What a helical minibinder needs to sit on a DUF2508 family protein

Our target today is a DUF2508 family protein from Eubacteriales, possibly one domain of it.

Target sequence: MKIKDAAPVQDSRKQQLLEDIARTKSALDRAYSNFENVIDPDLIDSSIYELQSIQMRYRFLLRQASLLEESS

Starting binder, a 94-residue minibinder: SAIEVLKEVIELLKSLYENIKSKEEIIKAIRRRIEEIEEELEEDDDQIEMIIVLLKKLVKEIEKAHDDESIKNALRFYVYVFRRMLEIELELLQ

Here is the predicted structure of the unmutated complex.
Amino acid sequence: MKIKDAAPVQDSRKQQLLEDIARTKSALDRAYSNFENVIDPDLIDSSIYELQSIQMRYRFLLRQASLLEESS
Amino acid sequence: SAIEVLKEVIELLKSLYENIKSKEEIIKAIRRRIEEIEEELEEDDDQIEMIIVLLKKLVKEIEKAHDDESIKNALRFYVYVFRRMLEIELELLQ
């Protein structure tokens, strides 16, 4: 694994947070789209739990980003 | 609360499923409910945001529908989804 250009620790933490937000948002969008393709009604609960988990993580990451902006 | 919003949404969609209404009337009723939920939202709530997103997806599916059967199938599917969400929330209280 190659390390990118050297960045200050603070910049690396912020960049990782932004990447996590983007990745989590993409996962959330895909999870919502998967509802349209659910064939088995018994899998609806699994899909709901997945959405809840991703939504909670997304909101947590947005809160962390907000806190980072306030401390700057 | 998310439980109260889910109960109200389920009753609305059941009513729309059971009554003879035009596609446009169904879409308008759901959009009005979305706006009411958004106005009542005082702070971020993950469950209510999920409900809003799912209702918006239902509206888009109904807009694309070409016949009454497709509209009824969409309404039935989302009633089932919201009922499952309600049951999951109620189980956490017990």

Every structure and every binding result I describe is a computer prediction; none has been measured.

The first variant carries K57N and E61Q on binder helix 3 and E89N on helix 4. It ranks better than the starting design, so all three mutations go into the reference. Before the change, binder K57 packs against target Y32 and E36 and forms a salt bridge with E36. N57 keeps only a slight touch on Y32. Position 61 has no steady target contact before or after, and E89 gives up a marginal one with Q52. Contacts are lost, then, and they don't explain the gain.

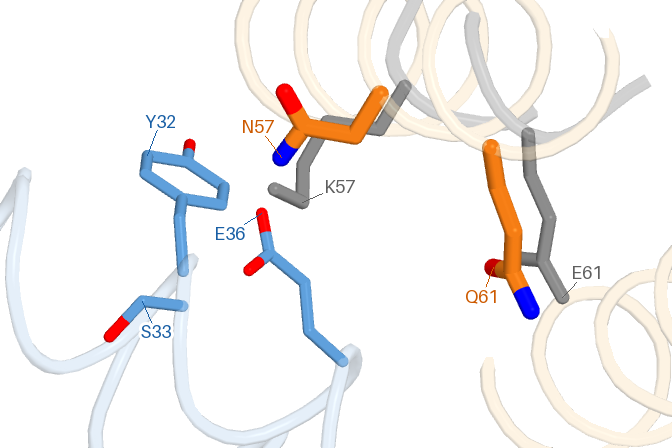
K57N and E61Q on the binder, with target residues Y32, S33 and E36; the old side chains are gray, the new ones orange and the target's residues blue. Throughout, dashed lines are the polar contacts of just the one model drawn; some don't hold up in repeat predictions, and the text doesn't count them.

Next come N57I on helix 3, with Y78F and R83S on helix 4. This variant is computed to be favorable against the reference and replaces it. I57 now packs on target Y32 and E36, where N57 had little hold. A likely reason is that a larger, greasy side chain offers more to the ring of Y32. Nearby, the binder's Q61 side chain gains hydrogen bonds to the backbone of F35 and E36. F78 touches F35 only lightly, as Y78 did, and position 83 faces no target residue. The three mutations were tested together, so I57 can't claim the whole gain.

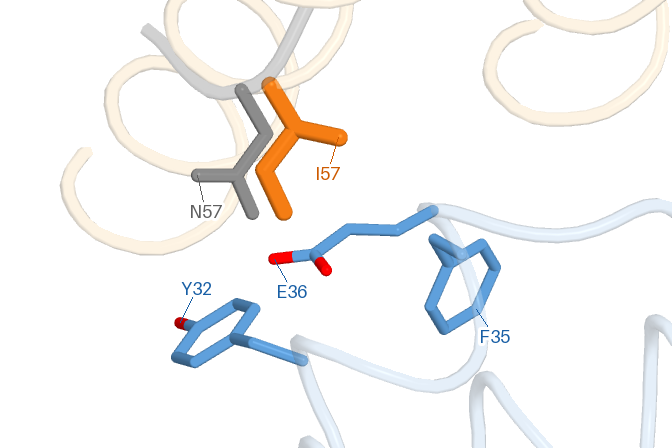
N57I on the binder, with target residues Y32, F35 and E36.

Now D45F in the loop before helix 3, Q47R on helix 3 and I88T on helix 4. The variant ranks worse, and the reference stays. F45 does pack on target R59, but R47 loses the hydrogen bond and packing that Q47 has with Q52. T88 keeps Y49 and loses I48, plausibly because threonine is smaller and more polar than isoleucine. Binder D44 also loses its salt bridge with R59. Any of these could matter.

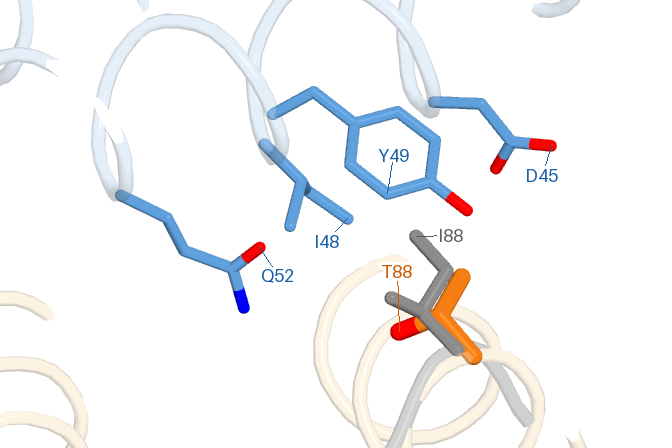
I88T on the binder, with target residues D45, I48, Y49 and Q52.

The following variant holds D46T, Q47H and L54H, all on helix 3. It ranks far worse, and the reference is kept. In the reference, D46 pairs with target R59, Q47 bonds to Q52, and L54 packs among Y32, F35 and L51. With the three mutations, the prediction no longer places the binder reliably, so there are no new contacts to read. Histidine is more polar than leucine, which may suit that greasy spot poorly, but the variant doesn't separate the three.

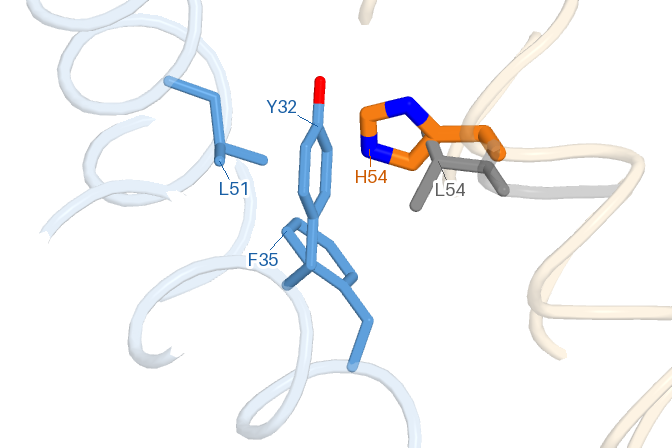
L54H on the binder, with target residues Y32, F35 and L51.

Q47Y on helix 3 joins F77L and I88F on helix 4. This is computed to be strongly unfavorable, and we go back to the reference. Y47 only grazes target Q52. L77 still packs on I39 and I44 but loses F35, perhaps because leucine has no aromatic ring to set against that phenylalanine. F88 trades I48 and Y49 for Q52. Some contacts appear elsewhere, including a hydrogen bond from binder Y80 to D45, without rescuing the rank.

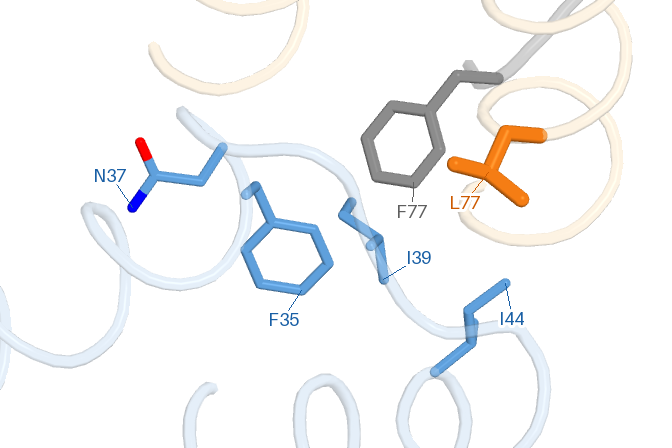
F77L on the binder, with target residues F35, N37, I39 and I44.

Three mutations on helix 4 follow: R84W, M85L and E91M. The variant ranks far worse and isn't carried forward. Reference R84 packs on target I44 and forms a salt bridge with D45. W84 packs on I48 and Y49 instead; having no charge, it can't replace that bridge, which may be part of the cost. L85 loses the packing M85 has on I48, and M91 has no steady partner.

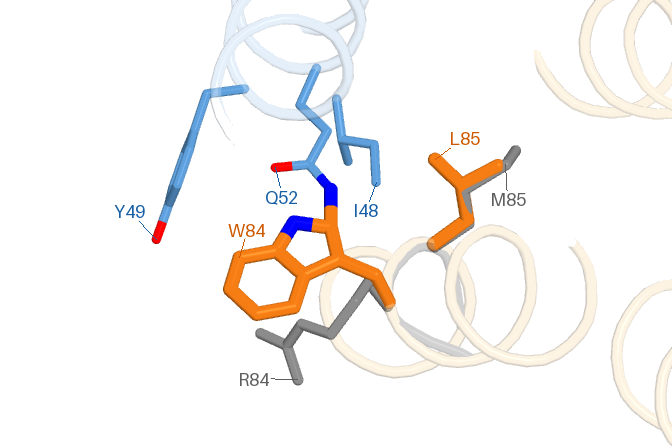
R84W and M85L on the binder, the old binder laid onto the new pose, with target residues I48, Y49 and Q52.

M50Q on helix 3 comes with V81I and R84K on helix 4. Again the rank is far worse, and the reference holds. Q50 keeps target L51 but drops Q52. I81 packs on F35 just as V81 does. K84 is the instructive one: it keeps the positive charge, yet the model shows it only brushing D45 and I48, with no salt bridge. So charge alone may not be enough at 84, though M50Q could be equally to blame.

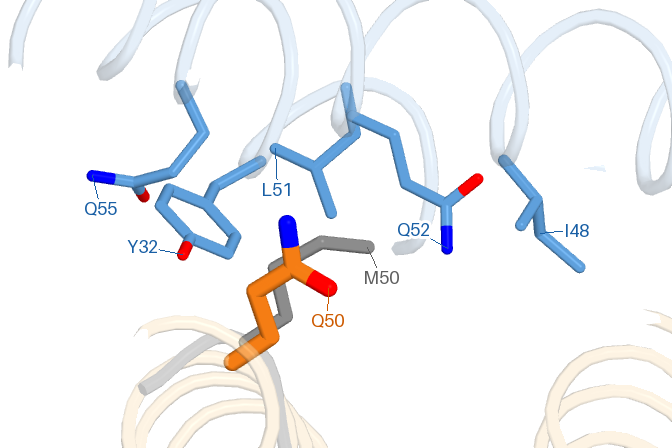
M50Q on the binder, with target residues Y32, I48, L51, Q52 and Q55.

The next set is V53M and L54R on helix 3 and F77M on helix 4. It is computed to be far less favorable than the reference, which stays. All three positions normally face target aromatics: V53 packs on Y32, L54 on Y32, F35 and L51, and F77 on F35, I39 and I44. The predicted placement is now too uncertain to interpret. Putting a charged arginine where leucine was buried against greasy residues is a plausible contributor, no more.

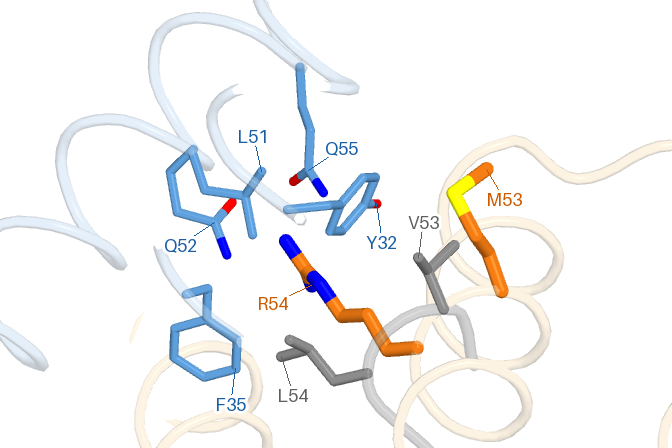
L54R and V53M on the binder, with target residues Y32, F35, L51, Q52 and Q55.

Here we have D46L and M50K on helix 3, plus F77H on helix 4. The variant falls far behind the reference and is dropped. L46 loses the salt bridge with target R59 and barely meets it. K50 makes only faint contact with Q52 and Q55, and H77 keeps I39 but loses F35 and I44. Two greasy side chains have become more polar, which may weaken the packing, but the shares can't be divided.

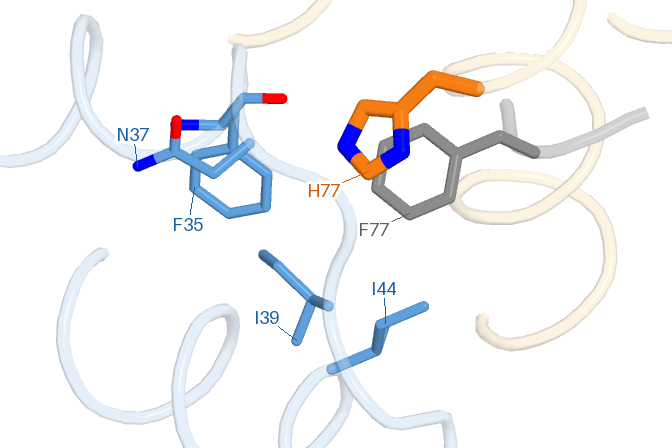
F77H on the binder, with target residues F35, N37, I39 and I44.

I57K on helix 3 is paired with F77M and F78N on helix 4. This variant ranks worse, though not drastically, and the reference remains. K57 restores the salt bridge with target E36 and still packs on Y32. Meanwhile M77 retains only I39, N78 loses its light touch on F35, and Q61 loses both backbone hydrogen bonds. The regained bridge evidently doesn't make up for whatever else is lost.

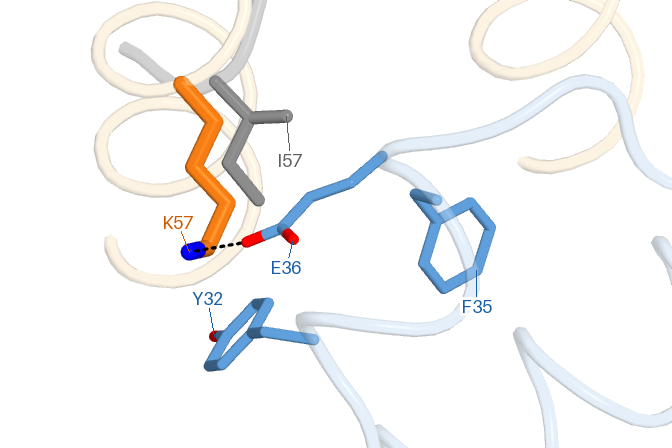
I57K on the binder, with target residues Y32, F35 and E36.

D46R on helix 3 now appears with R84G and E91Q on helix 4. The result is far worse, and the reference stands. The binder settles in a different pose, so old and new contacts don't line up one for one. R46 forms a salt bridge with target D29 but sits near K25, a like charge. In the reference, D46 faces R59, where an arginine would meet repulsion; that may help explain the shift. G84, with no side chain, can't replace R84's bridge to D45 either.

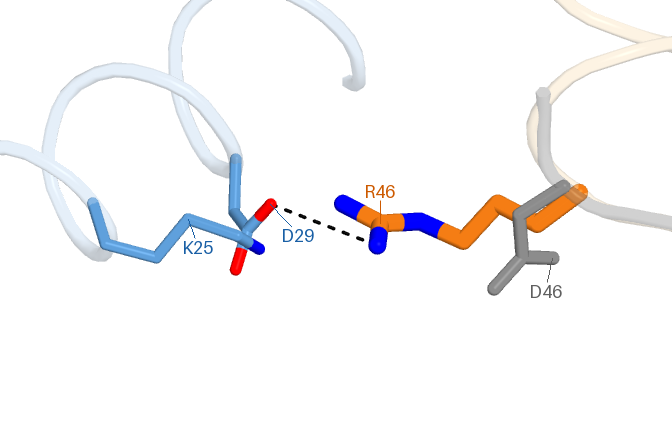
D46R on the binder, the old binder laid onto the new pose, with target residues K25 and D29.

D45E in the loop, Q61G on helix 3 and V81A on helix 4 make the next variant. It ranks about level with the reference, which therefore stays. G61 gives up the hydrogen bonds to the backbone of target F35 and E36, and A81 touches F35, I44 and I48 only lightly. In return, F77 packs on V38 and Y80 on P41. These gains may offset the losses.

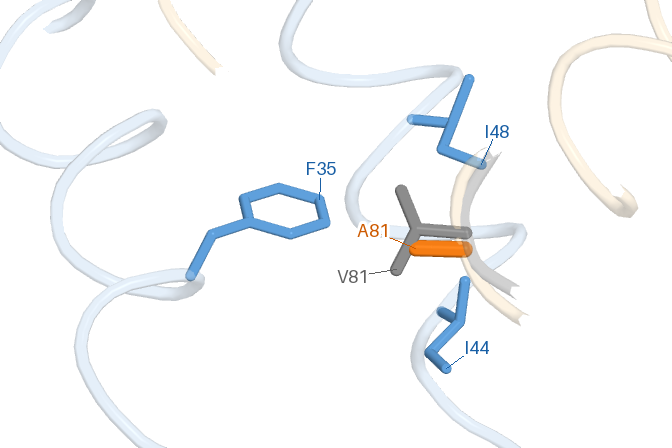
V81A on the binder, with target residues F35, I44 and I48.

Consider L54F on helix 3 with F78R and R84L on helix 4. It ranks far worse, leaving the reference in place. F54 is still greasy, but bulkier than leucine, and it may not fit between Y32, F35 and L51. L84 also removes the charge that pairs with D45. No reliable placement emerges, so this can't be checked against new contacts.

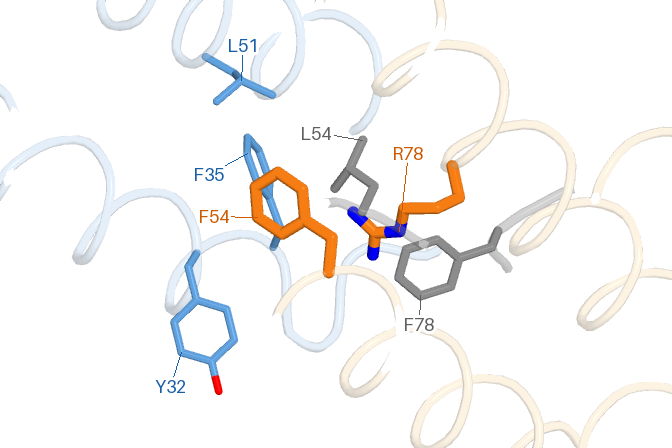
L54F and F78R on the binder, with target residues Y32, F35 and L51.

Then D45H in the loop, V53W on helix 3 and F78R on helix 4. This one is computed to be unfavorable, and the reference is unchanged. W53 packs on target D29 as well as Y32, and the R78 side chain hydrogen-bonds to the backbone of F35, while Q61 loses its own bond there. On paper the contacts look richer, so they don't account for the lower rank.

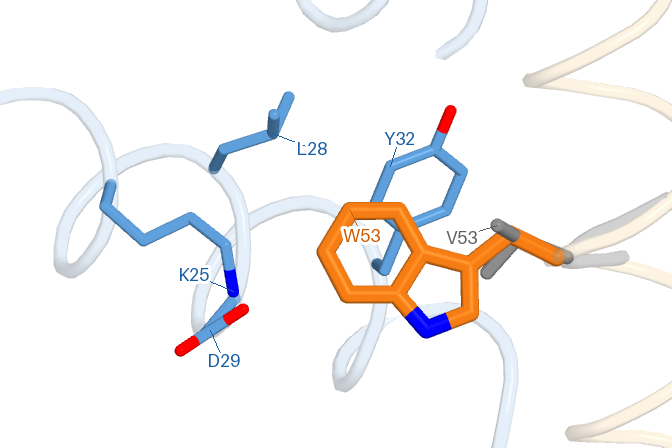
V53W on the binder, with target residues K25, L28, D29 and Y32.

D44E in the loop, M50H on helix 3 and F78I on helix 4 come next. The variant comes out roughly equal to the reference, so nothing is carried forward. E44 loses target R59 despite keeping the negative charge. H50 finds a hydrogen bond to Y32 and packs on L51 and Q55, which may compensate, since L54 also loses Y32 and L51.

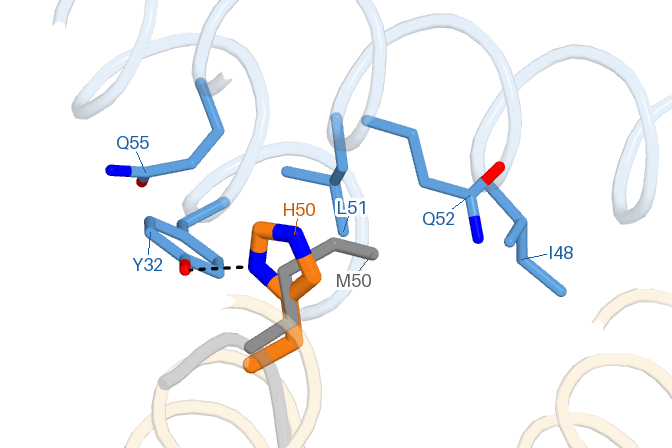
M50H on the binder, with target residues Y32, I48, L51, Q52 and Q55.

Last, D46V, E49T and M50I, all on helix 3. The variant ranks better and becomes the reference. V46 gives up the salt bridge with target R59 but packs on Q55, M56 and R59. I50 packs on Y32, L51, Q52 and Q55, two more residues than M50 reached. T49 makes the same light contacts as E49. More greasy surface against this stretch is the likely benefit, though V46 and I50 can't be credited separately.

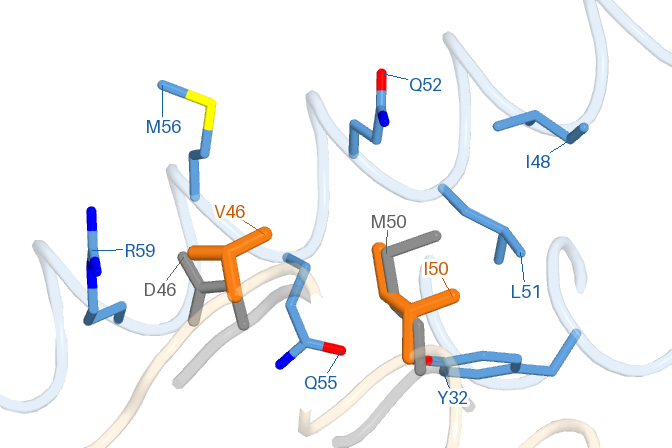
M50I and D46V on the binder, with target residues Y32, I48, L51, Q52, Q55, M56 and R59.

That variant is the best design overall, predicted to be far better than the start, with a confidently modelled interface.

Final sequence: SAIEVLKEVIELLKSLYENIKSKEEIIKAIRRRIEEIEEELEEDDVQITIIIVLLKILVKQIEKAHDDESIKNALRFFVYVFSRMLEINLELLQ

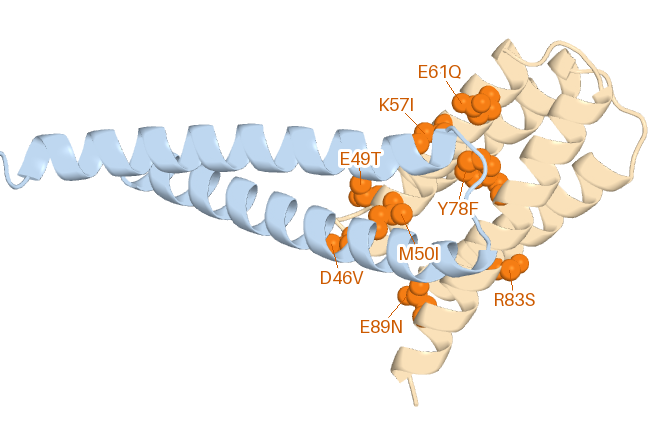
The whole final complex, target pale blue and binder pale orange, with the side chains that differ from the start shown as orange spheres.

So what does this target want? The predictions favor a greasy core facing Y32, F35, I39, I44, I48 and L51. On helix 3, that means leucine at 54, where histidine, arginine and phenylalanine all came in far worse variants, and valine at 53. Isoleucine suits 57 and 50; at 50, histidine was tolerated, while glutamine and lysine came with large losses. On helix 4, keep phenylalanine at 77 and isoleucine at 88; every replacement tried there sat in a losing variant. Position 81 looks more forgiving, since alanine came at no clear cost.

Around that core, a few polar partners seem worth keeping: Q47 for Q52, and R84 for D45, where tryptophan, lysine, glycine and leucine all accompanied large losses. At 46, valine did well without the salt bridge to R59, but threonine, leucine and arginine came in far worse variants, so greasiness alone isn't the rule. Avoid polar or charged side chains in the core, and don't count on a salt bridge to pay for lost packing. Because mutations always came in threes, treat each of these as a lean, not a proof.